# An antibody against D,D-heptose 1,7-bisphosphate phosphatase, one side chain at a time

This site on D,D-heptose 1,7-bisphosphate phosphatase from Burkholderiaceae posed a mixed chemical problem. Its helices and loops placed charged side chains beside nonpolar ones and exposed backbone, so a binder had to cover the surface while compensating polar groups for the water they lost.

Target sequence: MEHEQRLIILSRDGVINEDRGVIATPDDWVALPDSLKAIARLNRAHFRVVVATNQPGIMQGKLNVFDLNAIHKKMHEEVEAAGGYIEAVFFCPHTPDAGCSCRKPSPTMLQEIADRFEVPLNEVIYVGDTINDMNAAQRAGCQPFLVLTGQGNMTYAKGDVPDAAHVRVNLAAVVKELVGVV

Starting antibody Fv: VH: EVQLVQSGAEVKKPGESLKISCKGSGYTFTDYLIGWVRQMPGKGLEWMGDIHLFTLGTTYSEKFKVQVTISADKSISTAYLQWSSLKASDTAMYYCARELEEDPEDIVLVFAYWGQGTLVTVSS VL: DIVMTQTPLSLSVTPGQPASISCRSSQSLTTSNGNSFLHWYLQKPGQSPQLLIYKASDRFSGVPDRFSGSGSGTDFTLKISRVEAEDVGVYYCSQIIRNLVTFGQGTKVEIK

Co-folded model of the target and the binder:
Amino acid sequence: MEHEQRLIILSRDGVINEDRGVIATPDDWVALPDSLKAIARLNRAHFRVVVATNQPGIMQGKLNVFDLNAIHKKMHEEVEAAGGYIEAVFFCPHTPDAGCSCRKPSPTMLQEIADRFEVPLNEVIYVGDTINDMNAAQRAGCQPFLVLTGQGNMTYAKGDVPDAAHVRVNLAAVVKELVGVV
Amino acid sequence: EVQLVQSGAEVKKPGESLKISCKGSGYTFTDYLIGWVRQMPGKGLEWMGDIHLFTLGTTYSEKFKVQVTISADKSISTAYLQWSSLKASDTAMYYCARELEEDPEDIVLVFAYWGQGTLVTVSS
Amino acid sequence: DIVMTQTPLSLSVTPGQPASISCRSSQSLTTSNGNSFLHWYLQKPGQSPQLLIYKASDRFSGVPDRFSGSGSGTDFTLKISRVEAEDVGVYYCSQIIRNLVTFGQGTKVEIK
Repeated sequence: MEHEQRLIILSRDGVINEDRGVIATPDDWVALPDSLKAIARLNRAHFRVVVATNQPGIMQGKLNVFDLNAIHKKMHEEVEAAGGYIEAVFFCPHTPDAGCSCRKPSPTMLQEIADRFEVPLNEVIYVGDTINDMNAAQRAGCQPFLVLTGQGNMTYAKGDVPDAAHVRVNLAAVVKELVGVV
Repeated sequence: EVQLVQSGAEVKKPGESLKISCKGSGYTFTDYLIGWVRQMPGKGLEWMGDIHLFTLGTTYSEKFKVQVTISADKSISTAYLQWSSLKASDTAMYYCARELEEDPEDIVLVFAYWGQGTLVTVSS
Repeated sequence: DIVMTQTPLSLSVTPGQPASISCRSSQSLTTSNGNSFLHWYLQKPGQSPQLLIYKASDRFSGVPDRFSGSGSGTDFTLKISRVEAEDVGVYYCSQIIRNLVTFGQGTKVEIK
């Protein structure tokens, strides 16, 4: 059976919404300019959109799962108001030193998403703003896009970004390249 | 001005294949989504599916997804609706339509520009 | 699947009089910021459908101001302030949620 839709995976903080350190309440979550419309453009072009995010604040006790659900409810509502849809959100609640298997730069979340959606990893696009995002994509074999929002300028300036990464100013610029609409 | 010109009327027998066309002009063909809409004789409008012309990604109504194939040829600015085996119940008018230009505040799929229709008659 | 129900299914109007068509959806079509993804089309006899109103209340280019749309949530209305002979045809409401399109069953408008 032919695949009729492509898969794109987005990091949350610094890609969709402002990076404000710990996002612990819905009021802390603020969409970046044009990110919500960019998601709607992806959907209209028949991309399935999934989020993969590290949320170490949960293990740190800075928020719980109910707080995270409230934040994601706001995110879904604002994306929907722009005409878009996020199909699923995957997260890792662990700190870097927890020894877990899910936290980026581990490729595990990207691999699980691709398996669940039945899409080959080399056809999956991953958009992030950190070196952890770029390393996760490289290790998974996804197509890496670095946005310069959030931590992206600092990530780029440090010079450790894989040569294969496509660098764009924001999510809207990534989407314009992928779907050809201004 | 935006124009969608469809292929001419078809008279076919059950079991035959058919591919009808919708050619777009007056705009950048690959920037927009083209949808297909069926209207059975004396009945209302039914959305069949659509295709994004830059990505060639498709979405189908559940009713139609195993019955028809939607495709396009970018080089000649043409979208297609295709049956591998027609049934008498496929007798209908078929319209193609292009979405409205992007709204500044949101992305809303709405069919603003319509082709003239292709009448398909399937009879023994 | 979202069900779109139009009332009335048929309407006979004296020229110059107002007309009103209702469209009800099985689910809300209005987002948290007030956008409504509900659209209205007219199909005149022997013609292709044409867009009249989109996003519940926005008139498409060239549509006369006697046509107006209103409503939110699950209930929407198309009004024609003064029906003219050229307004004869079948009116359809339509919605799009998650890239799936549904039309109402249509309302035929005739002149007495």

Numbering is sequential along each chain and follows no antibody convention. All structures and changes in binding were predicted by computation, and none was checked by experiment. Each mutant was made from the best design so far, the incumbent, and compared with it.

## The light-chain loops and heavy CDR-H2

Light R98L was predicted to be very harmful. Light Arg98, in CDR-L3, had rested against target Tyr85. Arginine can lie along an aromatic ring while keeping its charge hydrated, which leucine cannot imitate, but the mutant could not be placed reliably on the target, so the cause remained uncertain.

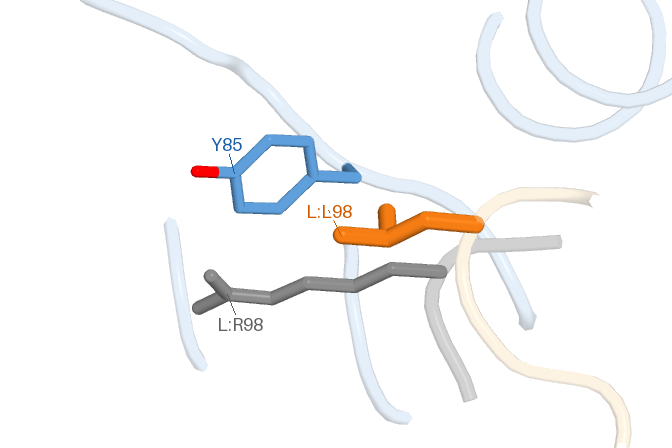
Light R98L is shown with the old side chain in gray, the new one in orange and target Tyr85 in blue. Each close-up shows one of several predicted models, with close polar atoms joined by dashes; the text counts only contacts that most of the models share.

Heavy G57L was predicted to be very helpful and became the incumbent. In CDR-H2, glycine had only grazed target Glu4 and His46, whereas leucine packed against target His3, Arg6, His46 and Phe47, probably filling unused space. Heavy Thr59 also settled against target His46, and heavy Lys65 gained a salt bridge to target Glu4.

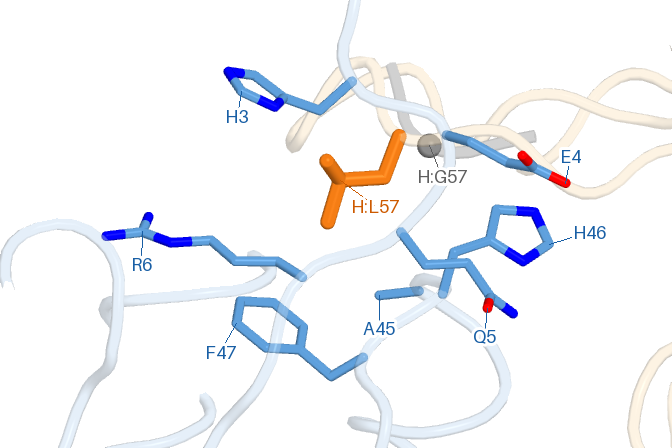
Heavy G57L is shown among target His3, Arg6, His46 and Phe47.

Light N35S, in CDR-L1, was predicted to be harmless but no improvement, so the incumbent stayed. A hydrogen bond to the backbone of target Ala81 disappeared, as did the salt bridge between heavy Glu102 and target Lys37. Both seemed dispensable, perhaps because water could replace them.

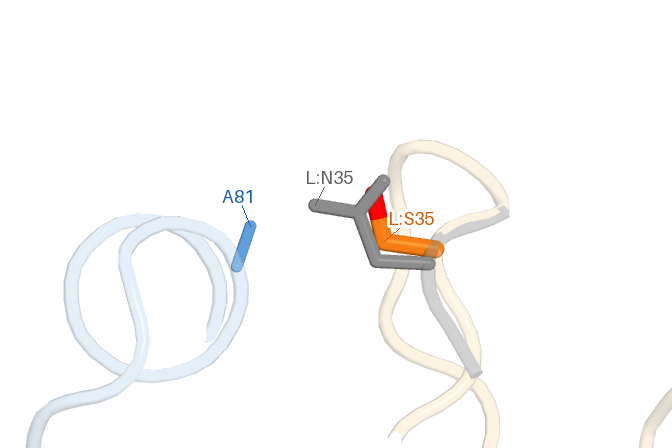
Light N35S is shown beside target Ala81.

Combining heavy L57G with light N33S was predicted to be very harmful. The leucine's packing and the contacts that had accompanied it vanished, along with the bridge from heavy Glu102 to target Lys37. Light Ser33 hardly reached target Ala81, where asparagine had packed. Losing leucine was the likelier cause, although serine may have contributed.

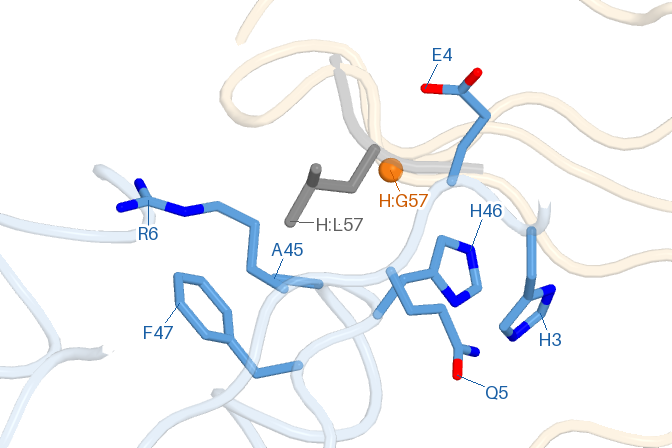
Heavy L57G is shown among target His3, Arg6, His46 and Phe47.

Heavy H52A was predicted to be harmful. This CDR-H2 histidine had lain against target Ala45 and Val179, while alanine touched Ala45 and His46. Nearby heavy Phe54 left target Leu178, Val179 and Gly180 for Arg44 and Ala45, suggesting that the histidine ring both covered the target and positioned its neighbour.

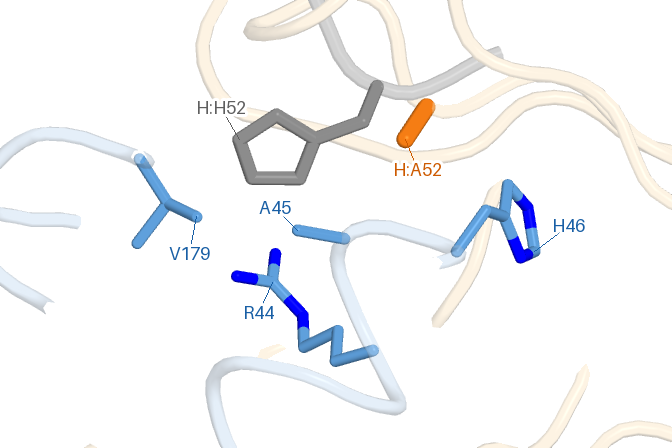
Heavy H52A is shown with target Arg44, Ala45, His46 and Val179.

## CDR-H3 and the edges of CDR-H2

Heavy D106M, in CDR-H3, was predicted to be helpful and was carried forward. Both side chains contacted target Ala82, but methionine plausibly suited that methyl group better than a carboxylate, which is costly to strip of water. The gain came even though light Asn33 and Asn35 lost their contacts with target Ala81.

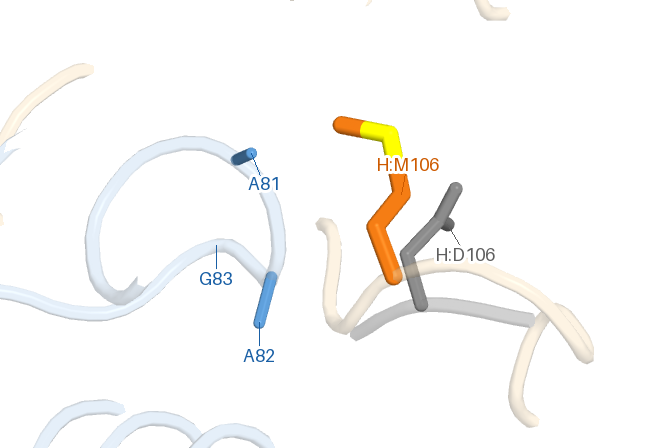
Heavy D106M is shown beside target Ala81, Ala82 and Gly83.

The double mutant heavy L56H/T59M was predicted to be harmless and was not kept. Histidine packed against target His3, which leucine had only brushed. Methionine stayed against target His46 but gave up threonine's hydrogen bonds to it and to target Gln5. The effects may have been small or may have cancelled.

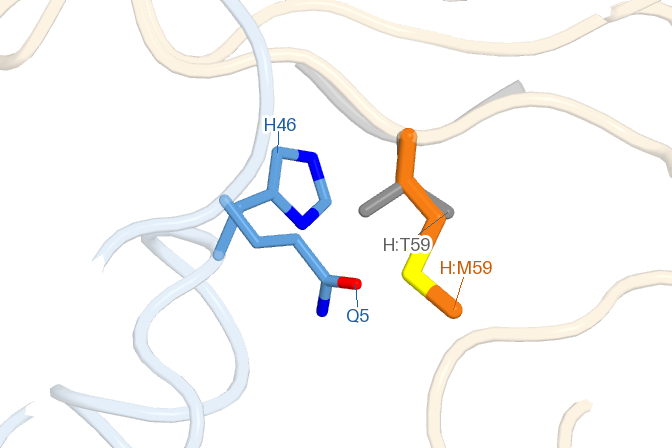
Heavy T59M is shown with target Gln5 and His46.

Heavy I107P together with light R98F was predicted to be very harmful. Heavy Ile107 had covered target Ala40, Arg41 and Arg44 while making a main-chain hydrogen bond with Ala82. Proline, which has no amide hydrogen, lost that bond and the Arg44 contact. Light Phe98 still met target Tyr85, though without a charge. Either substitution could have caused the damage.

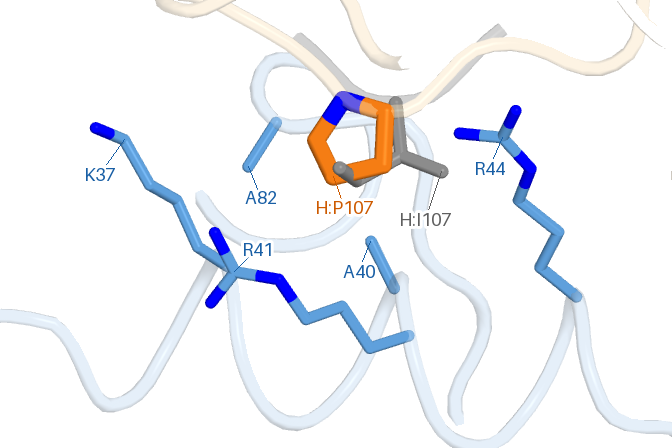
Heavy I107P is shown among target Ala40, Arg41, Arg44 and Ala82.

Heavy L56Q was predicted to be harmless, leaving the incumbent in place. Leucine had only skimmed target Glu2 and His3, and glutamine found no lasting partner, so this position apparently had little to lose.

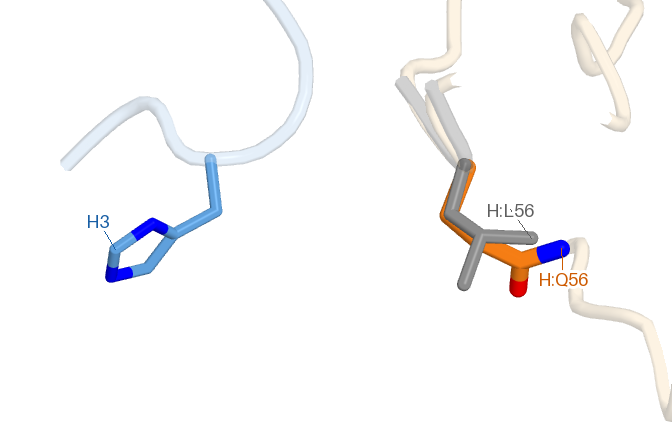
Heavy L56Q is shown near target His3.

For heavy F54I, the prediction was again harmless, and phenylalanine stayed. The ring had spanned target Leu178, Val179 and Gly180, whereas isoleucine held only Val179. A smaller nonpolar side chain seemed sufficient, although contacts also shifted elsewhere, including a new backbone hydrogen bond from heavy Asp50 to target His46.

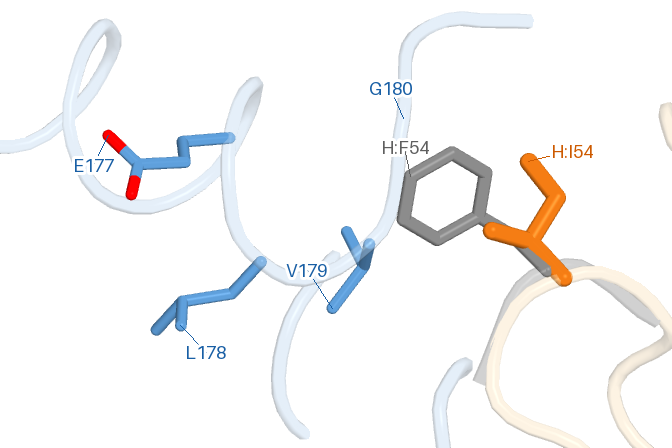
Heavy F54I is shown beside target Leu178, Val179 and Gly180.

## Around the target's basic helix

Heavy E99Y was predicted to be harmful. Heavy Glu99, in CDR-H3, had lain against target Arg44 and formed a salt bridge with it, while tyrosine made no stable contact. Heavy Leu109 now touched that arginine, but its packing apparently could not replace the charge pair.

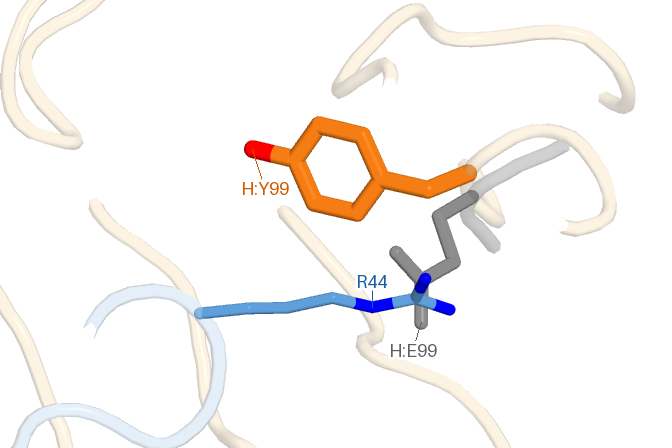
Heavy E99Y is shown with target Arg44.

Further along that loop, heavy E105V was predicted to be harmless and was not adopted. This glutamate had no persistent partner, and valine merely brushed target Lys37. An acidic residue's value thus seemed to depend on its placement more than on the loop's net charge.

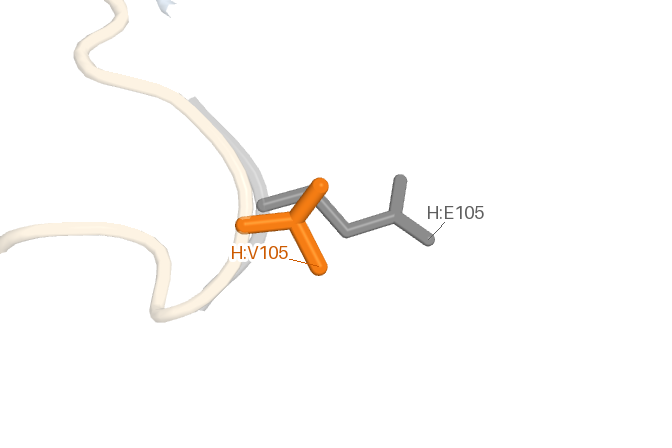
Heavy E105V is shown with no target residue near enough to draw.

The reversion heavy L57G, this time alone, was predicted to be harmful. Packing against target Arg6, His46 and Phe47 dwindled to glancing contact with Ala45 and His46, and heavy Thr59 lost its hydrogen bond to target Gln5. This supported a contribution from the leucine itself.

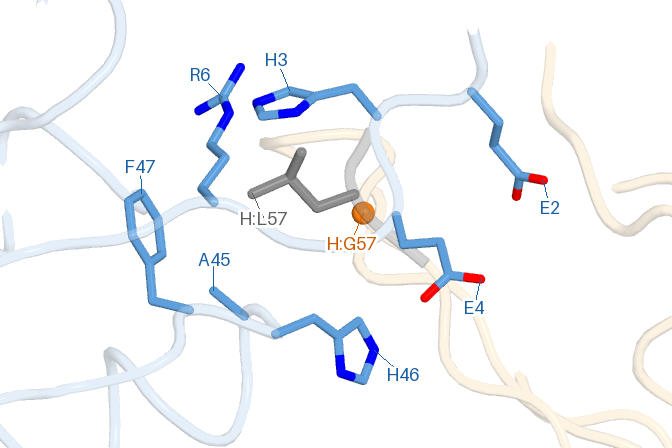
Heavy L57G is shown with target Arg6, Ala45, His46 and Phe47.

Heavy I107A with light S32G was predicted to be harmful. Alanine preserved the main-chain bond to target Ala82 and the packing on Ala40 and Arg41, but fell short of Arg44. Light Ser32 had only grazed target Glu77 and Ala81, and glycine made no steady contact. Lost isoleucine bulk was a plausible explanation, though it was not tested alone.

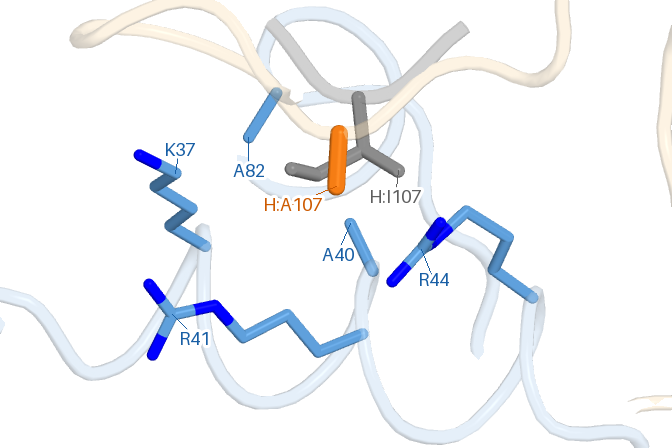
Heavy I107A is shown among target Ala40, Arg41, Arg44 and Ala82.

Heavy T58E/E99D was predicted to be very harmful. Heavy Thr58 had hydrogen-bonded to the backbone of target His3, and heavy Glu99 had paired with target Arg44. Aspartate may have been too short, or the new glutamate poorly accommodated, but no trustworthy model of the complex emerged to distinguish these possibilities.

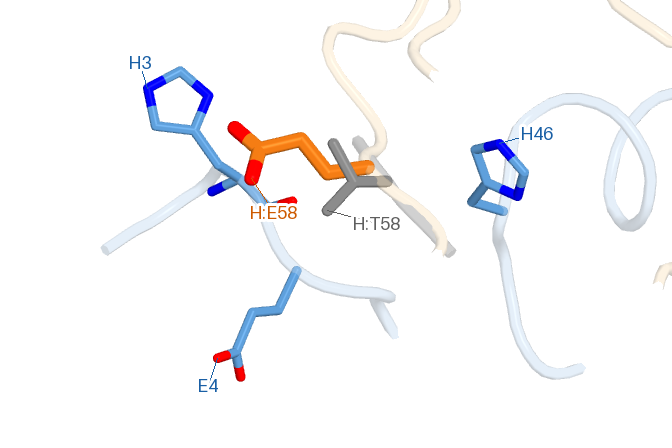
Heavy T58E, overlaid on the earlier design's pose, is shown with target His3, Glu4 and His46.

## CDR-H1 and its surroundings

Heavy L33I with light I96S was predicted to be helpful, and both entered the incumbent. Heavy residue 33 lay against target Arg44 before and after, while light residue 96 had no lasting target contact in either form. Light Arg98 gained a hydrogen bond to target Tyr85, and light Asn99 lost one to the backbone of target Asn43. These contacts neither clearly explained the gain nor assigned it to one substitution.

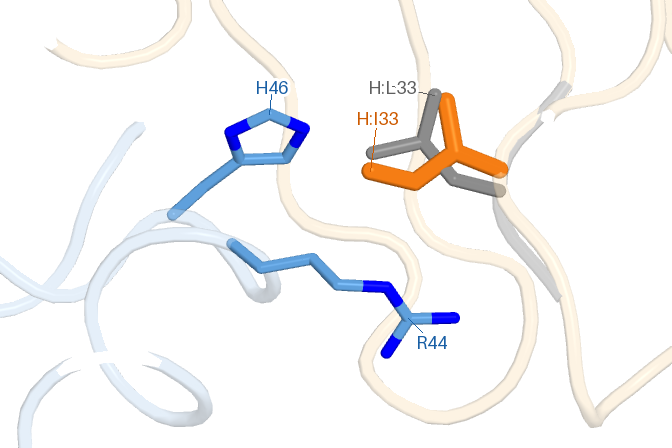
Heavy L33I is shown beside target Arg44 and His46.

Heavy Y32P/F54A was predicted to be harmful. Alanine kept only faint contact around target Val179, where phenylalanine had packed. Proline lost tyrosine's marginal touch on target Arg44, and the backbone of heavy Asp31 no longer bonded to that arginine. Reduced nonpolar coverage, a distorted CDR-H1 or both could have been responsible.

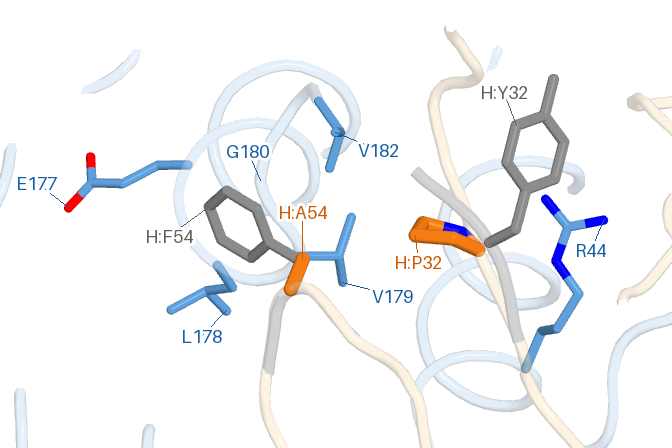
Heavy Y32P/F54A is shown with target Arg44, Leu178, Val179, Gly180 and Val182.

## The whole interface

The best design carried heavy L33I/G57L/D106M and light I96S, and was predicted to bind far better than the start.

Final sequence: VH: EVQLVQSGAEVKKPGESLKISCKGSGYTFTDYIIGWVRQMPGKGLEWMGDIHLFTLLTTYSEKFKVQVTISADKSISTAYLQWSSLKASDTAMYYCARELEEDPEMIVLVFAYWGQGTLVTVSS VL: DIVMTQTPLSLSVTPGQPASISCRSSQSLTTSNGNSFLHWYLQKPGQSPQLLIYKASDRFSGVPDRFSGSGSGTDFTLKISRVEAEDVGVYYCSQSIRNLVTFGQGTKVEIK

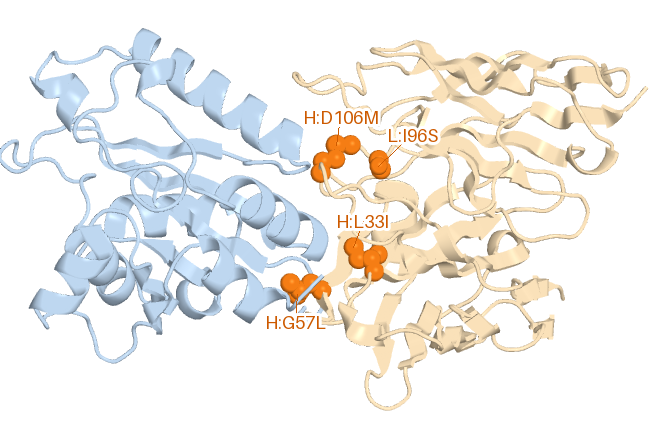
The final complex is shown with the target in pale blue, the binder in pale orange and the side chains that differ from the start as orange spheres.

The predictions favored nonpolar bulk at specific places: leucine at heavy 57 against target Arg6, His46 and Phe47, and methionine over aspartate at heavy 106 beside target Ala82. They also favored glutamate at heavy 99 to pair with target Arg44, and histidine at heavy 52 with phenylalanine or isoleucine at heavy 54 to cover target Val179. Arginine was preferred at light 98, where it finally engaged target Tyr85 and Glu80. Support for isoleucine at heavy 33 and 107, and serine at light 96, came only from paired substitutions.

Heavy 56, 59 and 105 and light 35 tolerated the replacements tried. The changes to avoid, according to the predictions, were stripping the side chains from heavy 52 or 57, breaking the charge pair at heavy 99, making light 98 nonpolar and, less certainly, placing alanine or proline at heavy 107.